# Reviewing a minibinder for a fungal CoA-binding domain

A tyrosine stands out at this site, an aromatic ring on a helix beside loops rich in glycine, proline and aliphatic residues. It belongs to the target, a CoA-binding domain-containing protein from Pezizomycotina, and the sequence shown may be just one domain of that protein.

Target sequence: METAIRTFFANPRFAVVGASSDTAKYGYKVFAWYLSHGLPVTGINPKTPTILEQQTVPGLDSLEAPSETSVSIITPPAITLKTVERAKELGIKVVWCQPGSENEEVLQFAKNNGITCIANGACVLVDGENGLKLAGRDWKL

Starting binder sequence: SEYTRRQKLELEELGRILDGLRRLIKFYERRAPGSPRAARLLEEAKDAYRRVFRRSQELRDIRERALAAEAAQ

The two are predicted to dock like this:
């Protein structure tokens, strides 16, 4: 798990699939976590063009450099599977499934296709700062 | 409906539990370097946070589907 988390935070860019403007939803909190830690992050939301004063994009296809982007996912497992399938096509190499976002089918697809998948309960809100330390990365700016 | 209203109340309670666990995690993070007991309690609090987070997200998905079904009637 530590190797996967180090790989996740070694990329220069991040994206949040399931980013939300609803402050009660964890897609909001996860997106805010990246912003508050000064990490370059793109929110992905097909319906909401601006979240936390940041312009969003509707899908993974709009990412500038997908092969250099680590993707946090907060969606129901069926949607997560479609997201990881598209991530493979775009050359995205590492994803982080928030608890409740993955199932066995998602995990098997990632394994079969060489995508590093952080799951097994890992949550960026409580594991992310330790992950930044593991990767030797500054935050707070 | 009464079904989705009860789910909303449970989601609010889970949110309060997560907020409390986050505060507890911050408390133990400060004590863990000098205390093996605090480090153990920190890991237990993080485990609880992850489990409650999963339950909250699963219940939210169930409720959103129920609301969509009710609106389609």
């Amino acid at each position: 798990m530590e190797t996967a988390i180090r790989t996740f935070f070694a990329n220069p860019r991040f994206a949040v699939v399931g980013a939300s403007s609803d402050t009660a939803k964890y897609g909001y909190k996860v997106f805010a976590w990246y912003l508050s830690h000064g990490l370059p992050v793109t929110g992905i939301n097909p319906k909401t063009p601006t979240i936390l004063e940041q312009q969003t994009v509707p899908g993974l296809d709009s990412l500038e450099a997908p092969s250099e982007t680590s993707v946090s996912i907060i969606t129901p497992p069926a949607i997560t599977l479609k997201t990881v399938e598209r991530a493979k096509e775009l050359g995205i190499k590492v994803v982080w499934c928030q608890p409740g976002s993955e199932n066995e089918e998602v995990l098997q697809f990632a394994k079969n296709n060489g995508i590093t998948c952080i799951a097994n309960g890992a949550c960026v809100l409580v594991d992310g700062e330790n992950g930044l330390k593991l990767a030797g990365r500054d935050w707070k700016l | 409906s009464e079904y989705t209203r009860r789910q909303k109340l449970e989601l609010e309670e889970l949110g309060r539990i997560l907020d409390g666990l986050r505060r507890l995690i911050k408390f133990y993070e400060r004590r863990a370097p000098g205390s093996p007991r605090a480090a153990r309690l920190l890991e237990e609090a993080k485990d609880a946070y992850r489990r409650v987070f999963r339950r909250s997200q699963e219940l939210r998905d169930i409720r959103e589907r129920a609301l969509a079904a009710e609106a389609a009637q």

The structures and binding effects described here are inferred by computation, not observed in experiments.

The binder has 73 residues and meets the target with two helices. From the first, L18, R22 and I25 reach target Y26, L125 and V126, respectively. The second presents the rings of Y49 and F53, while its R50, R54 and E64 form salt bridges to the target. Each round makes one change to the best design so far.

## Round 1: E64→D

What is modeled here is E64→D, and it appears to impair binding severely. Binder E64, at one end of the second helix's contact surface, forms a salt bridge with target K25. Aspartate keeps the charge with a shorter reach, but the variant has no reliable pose to show whether reach explains so large a loss. E64 stays.

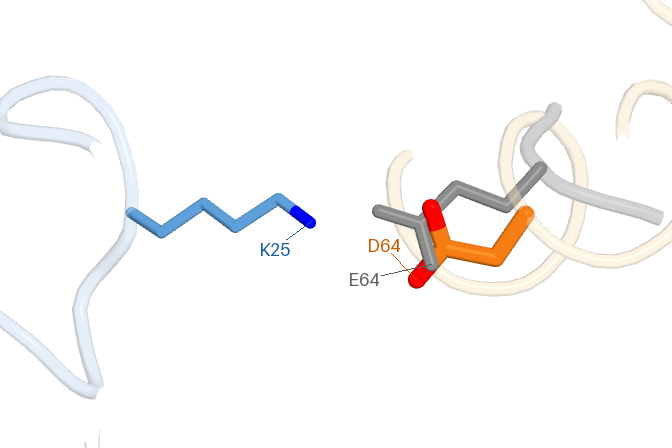
E64→D near target K25, overlaid on the earlier pose, with the old side chain gray, the new one orange and target residues blue. The close-ups each come from a single predicted structure, whose polar contacts are dashed; a bond that most other predictions lack is treated as absent in the text.

## Round 2: F53→L

In the computational screen, F53→L is predicted to weaken binding greatly. Binder F53 sits mid-interface against target Y26, Q98, P99 and C123, and with leucine the binder cannot be placed confidently. Leucine is hydrophobic but smaller and not flat, so it may fit this surface poorly. The change is dropped.

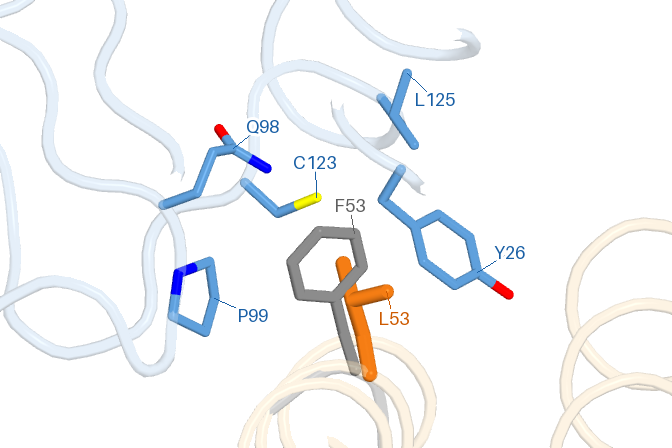
F53→L on the earlier pose, with target Y26, Q98, P99, C123 and L125.

## Round 3: F53→W

The binder is modified through F53→W, and its predicted affinity falls sharply. No dependable complex emerges. Tryptophan keeps an aromatic face, but its fused rings may be too bulky for the space phenylalanine occupies between target Y26, P99 and C123. F53 is kept.

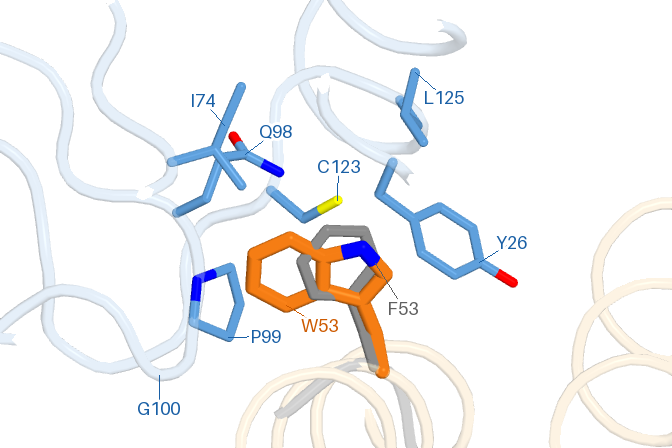
F53→W on the earlier pose, among target residues including Y26, I74, P99 and C123.

## Round 4: Y49→W

Compared with the best design so far, the binder carrying Y49→W shows a large loss of predicted affinity. Binder Y49, one helical turn from F53, rests on target C123, L125 and V126. The variant's placement is uncertain, and the wider ring may not suit this hydrophobic loop. Tyrosine stays.

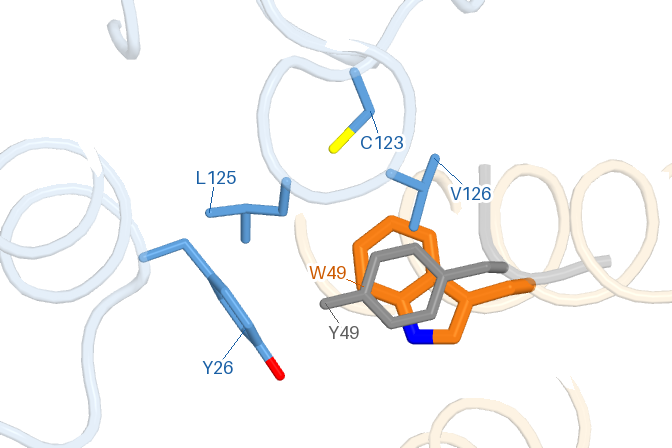
Y49→W on the earlier pose, with target Y26, C123, L125 and V126.

## Round 5: L18→M

L18→M in the binder: by prediction, likely a far poorer binder than the best design so far. Leucine on the first helix lies against target Y26. Methionine is longer and more flexible, which might loosen that contact, though the modeled complex is too uncertain to tell. The change is set aside.

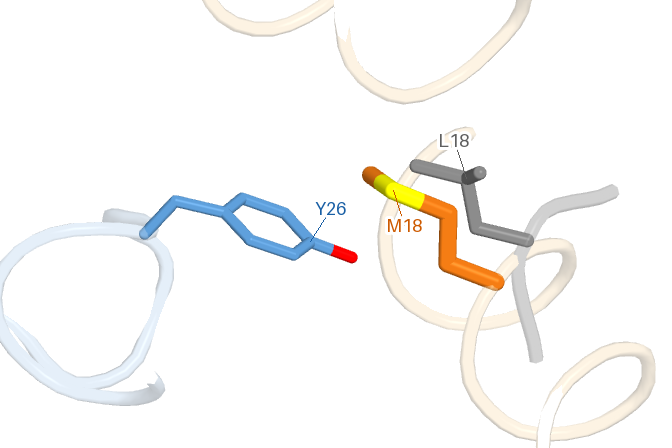
L18→M beside target Y26.

## Round 6: F53→Y

This round models F53→Y, which appears to impair binding greatly. Tyrosine adds only a hydroxyl to the ring lying against target Y26, Q98, P99 and C123, yet no trustworthy pose results. The hydroxyl may lack room, or be buried without a hydrogen-bond partner. Phenylalanine remains.

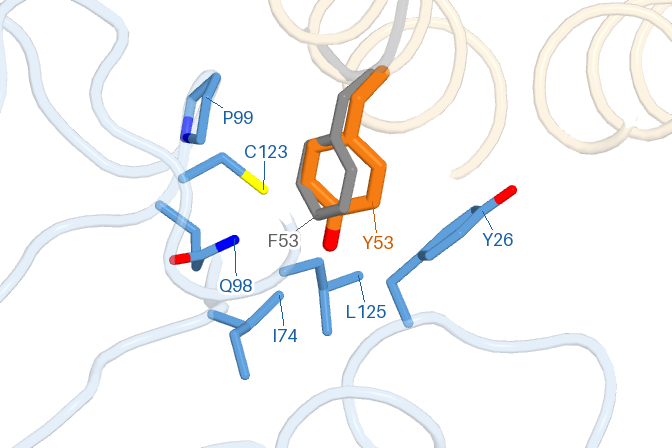
F53→Y on the earlier pose, with target Y26, I74, Q98, P99, C123 and L125.

## Round 7: E58→M

In the screen, E58→M is predicted to weaken binding substantially. Binder E58, on the second helix, only grazes target G100, and the methionine variant has no well-defined placement. So marginal a contact does not explain the loss. The starting sequence is still the best design so far.

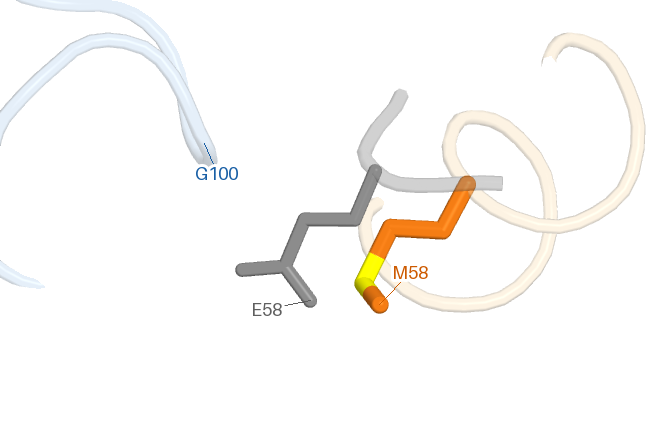
E58→M near target G100.

## Round 8: I25→V

With I25→V as the modification, the binder's computed affinity rises sharply. Valine packs against target V126 from the first helix, as isoleucine does. The only new interaction looks unfavorable, with binder E29 approaching the similarly charged target E129.

Removing a methyl group may let the helix settle differently, but the contacts do not account for the size of the gain. V25 is carried forward.

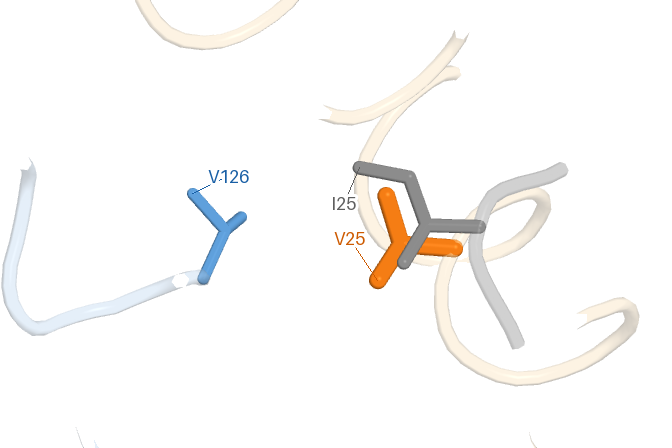
I25→V beside target V126.

## Round 9: D61→L

Relative to the best design so far, the binder carrying D61→L shows a steep loss of modeled affinity. Binder D61, on the second helix, rests against target P76. Leucine might seem a natural partner for a proline ring, but the variant cannot be positioned reliably. Aspartate's smaller size or its charge may matter here, and it is retained.

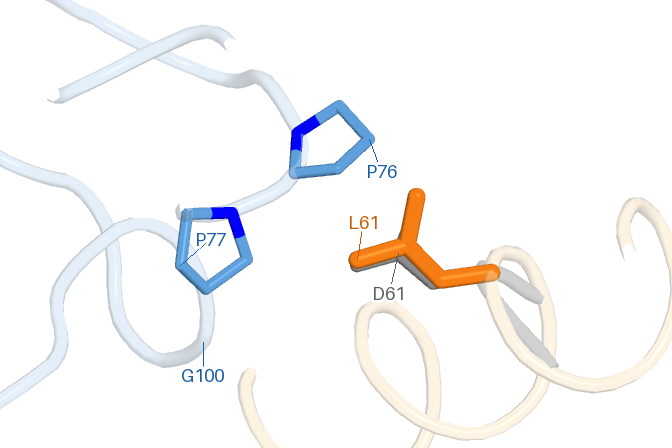
D61→L on the earlier pose, with target P76, P77 and G100.

## Round 10: L18→N

L18→N in the binder: likely a better binder than the best design so far, according to the prediction. Asparagine replaces leucine's nonpolar contact with a hydrogen bond to target Y26. Binder D19 also gains a salt bridge to target K29, and binder K46 a hydrogen bond to the backbone of target V126.

In exchange, binder F53 and Q57 lose contact with target I74, and binder R60 nears the like charge of target K25. The new polar pairings plausibly outweigh these costs. N18 is carried forward with V25.

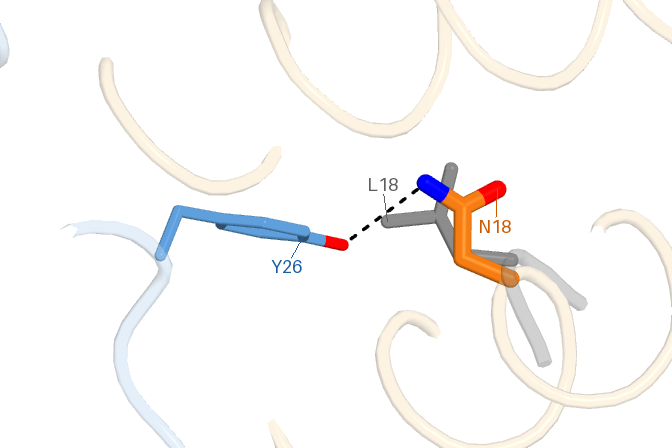
L18→N beside target Y26.

## Round 11: F53→W

What is modeled now is F53→W alongside binder N18 and V25, and it again appears to impair binding severely. Phenylalanine still lies against target Y26, Q98, P99 and C123, while tryptophan yields no credible pose. The first-helix changes do not seem to make room for a larger ring, so F53 stays.

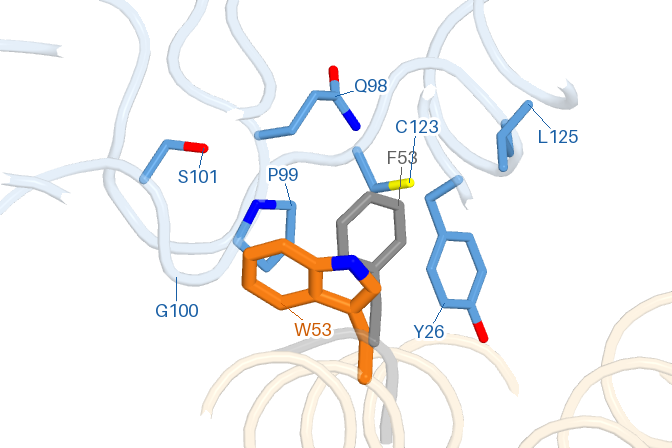
F53→W on the earlier pose, among target residues including Y26, P99, G100, S101 and C123.

## Round 12: R22→F

In the computational screen, R22→F is predicted to strengthen binding. Arginine on the first helix donates a hydrogen bond to the backbone of target L125, whereas phenylalanine lies against target V126. Covering this nonpolar side chain may be worth more than a hydrogen bond from a flexible arginine.

The gain comes even though binder E64 loses its salt bridge to target K25. F22 joins N18 and V25 in the best design so far.

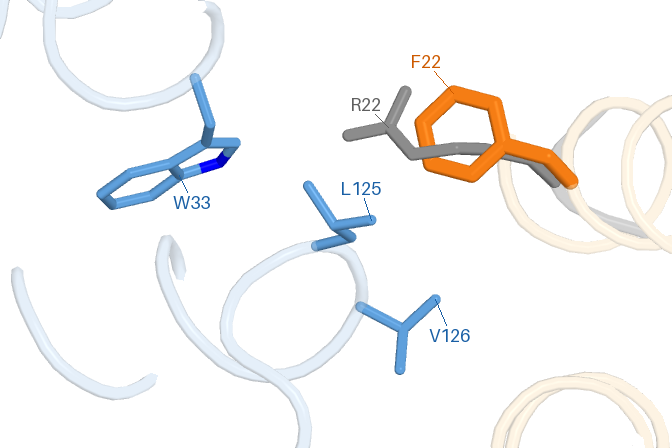
R22→F with target W33, L125 and V126.

## Round 13: Y49→V

The binder is modified through Y49→V, and its predicted affinity falls. Tyrosine spans target C123, L125 and V126, but valine reaches only V126. The salt bridge from binder D19 to target K29 also goes, as does the contact of binder V25 with target V126.

Binder N18, F22 and R50 gain packing against target Y26, L125 and V126, respectively, but this apparently cannot replace the ring's coverage of the loop. Y49 is kept.

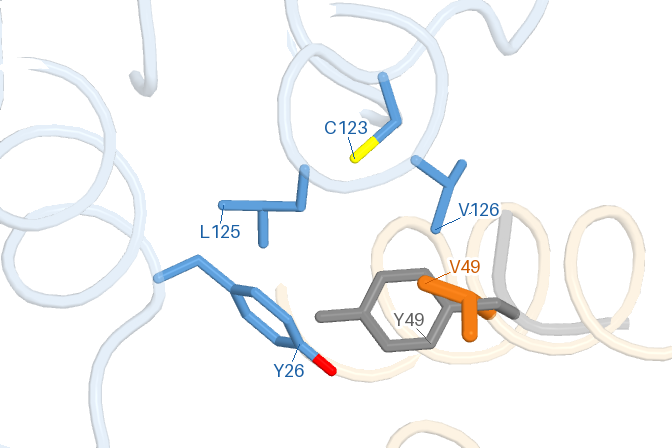
Y49→V with target Y26, C123, L125 and V126.

## Round 14: R54→E

Compared with the best design so far, the binder carrying R54→E shows essentially no change in predicted affinity. Arginine on the second helix lies along target P99 and G100 and pairs with target E102. Glutamate keeps only the P99 contact.

Meanwhile, binder K26 gains a salt bridge to target E129 and binder F53 reaches target L125, which may offset the charge reversal. With no clear gain, R54 stays.

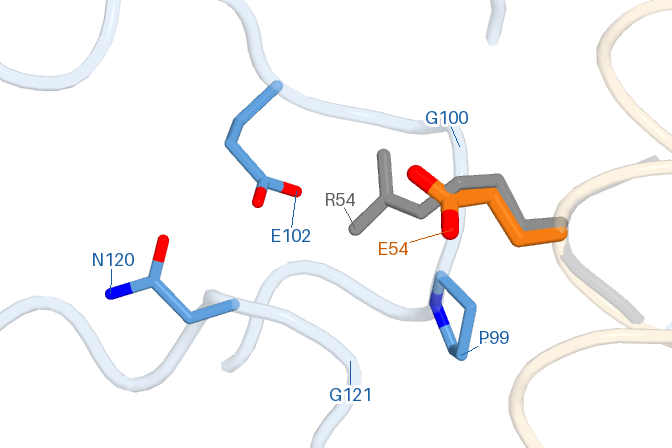
R54→E with target P99, G100, E102, N120 and G121.

## Round 15: V25→F

V25→F in the binder: predicted to be about on par with the best design so far. Both side chains lean on target V126. Binder K46 trades its hydrogen bond to that residue's backbone for a salt bridge with target D127, and binder R50 gains contact with target V126.

Since a large ring is tolerated, valine's advantage over isoleucine is unlikely to be a matter of size alone. V25 remains.

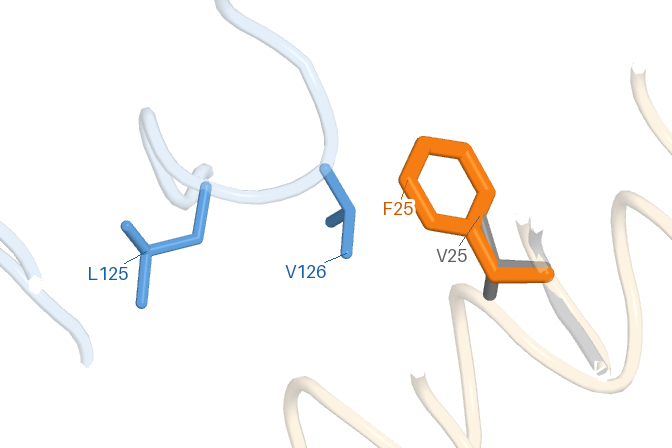
V25→F with target L125 and V126.

## Round 16: E64→R

The change modeled here is E64→R, and it appears to leave binding largely unaffected. By now binder E64 only brushes target K25, and arginine makes similarly faint contact with target P76. With the salt bridge already gone, there may be little to lose, unlike in round 1. The change is not adopted.

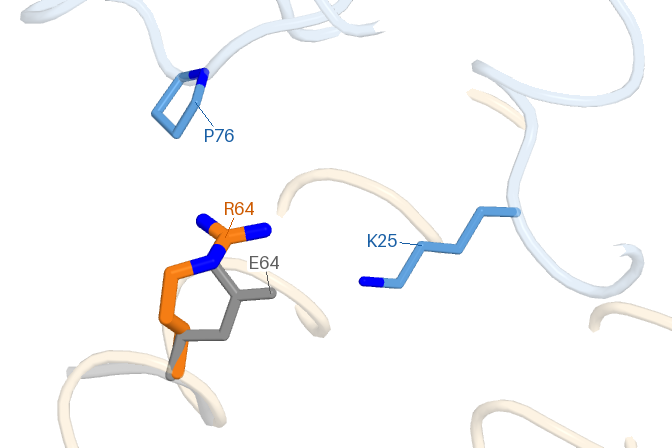
E64→R near target K25 and P76.

## Round 17: F53→I

In the screen, F53→I is predicted to weaken binding greatly. Isoleucine still touches target Y26, P99 and C123 but misses Q98. Binder Y49 also loses target C123, and binder D19 its salt bridge to target K29. A branched side chain probably fills the ring's space poorly and unsettles other contacts. F53 is retained.

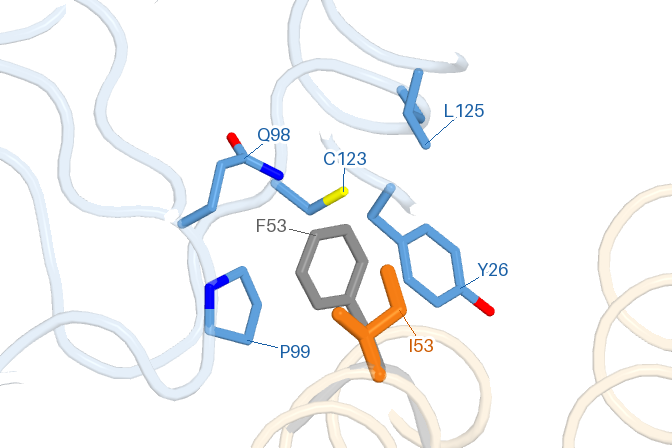
F53→I with target Y26, Q98, P99, C123 and L125.

## Round 18: R50→F

With R50→F as the modification, the binder's computed affinity drops steeply. Arginine on the second helix lies against target G121 and forms a salt bridge with target D127. Phenylalanine cannot pair with that carboxylate, a plausible cause, although the variant's pose is too uncertain to confirm it. R50 stays.

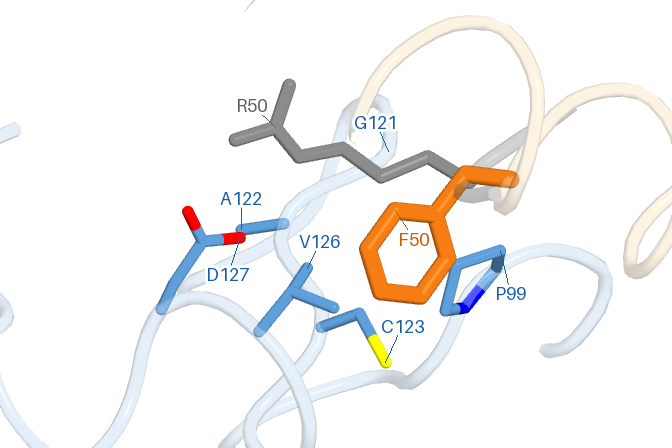
R50→F on the earlier pose, with target P99, G121, A122, C123, V126 and D127.

## Round 19: F53→N

F53→N in the binder: expected to be a far poorer binder than the best design so far. The model finds no convincing placement. A small polar amide probably cannot replace the ring's packing against target Y26, Q98, P99 and C123, and is costly to remove from water. The change is dropped.

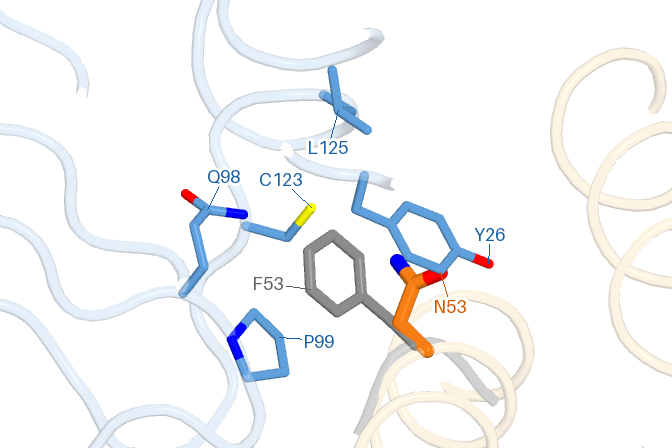
F53→N on the earlier pose, with target Y26, Q98, P99, C123 and L125.

## The resulting design

The best design overall comes from round 12 and carries L18→N, R22→F and I25→V, all on the first helix. It is predicted to bind far better than the start, and its interface is modeled with confidence.

Final binder sequence: SEYTRRQKLELEELGRINDGLFRLVKFYERRAPGSPRAARLLEEAKDAYRRVFRRSQELRDIRERALAAEAAQ

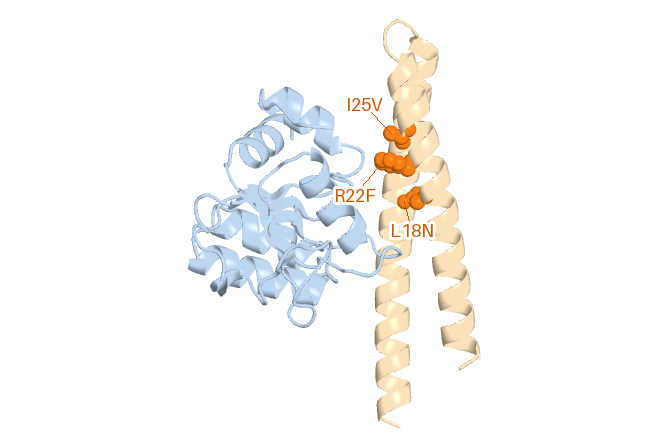
The whole final complex, with the target pale blue, the binder pale orange and side chains that differ from the start as orange spheres.

## What this target wants from a binder

The predictions favor a second helix built around binder F53, Y49 and R50. Position 53 calls for phenylalanine against target Y26, Q98, P99 and C123, since leucine, isoleucine, asparagine, tyrosine and tryptophan all fare far worse. Position 49 favors tyrosine over valine or tryptophan across target C123, L125 and V126. Position 50 favors arginine, paired with target D127, over phenylalanine.

On the first helix, the predictions favor asparagine at 18 for a hydrogen bond to target Y26, and nonpolar side chains against target V126: phenylalanine at 22, and valine or phenylalanine at 25.

Binder positions 54 and 64 each tolerate charge reversal in the final design, although aspartate at 64 fares badly in the starting one. The predictions also argue against methionine at binder 18 or 58 and leucine at 61, so added hydrophobic surface is best directed toward target V126.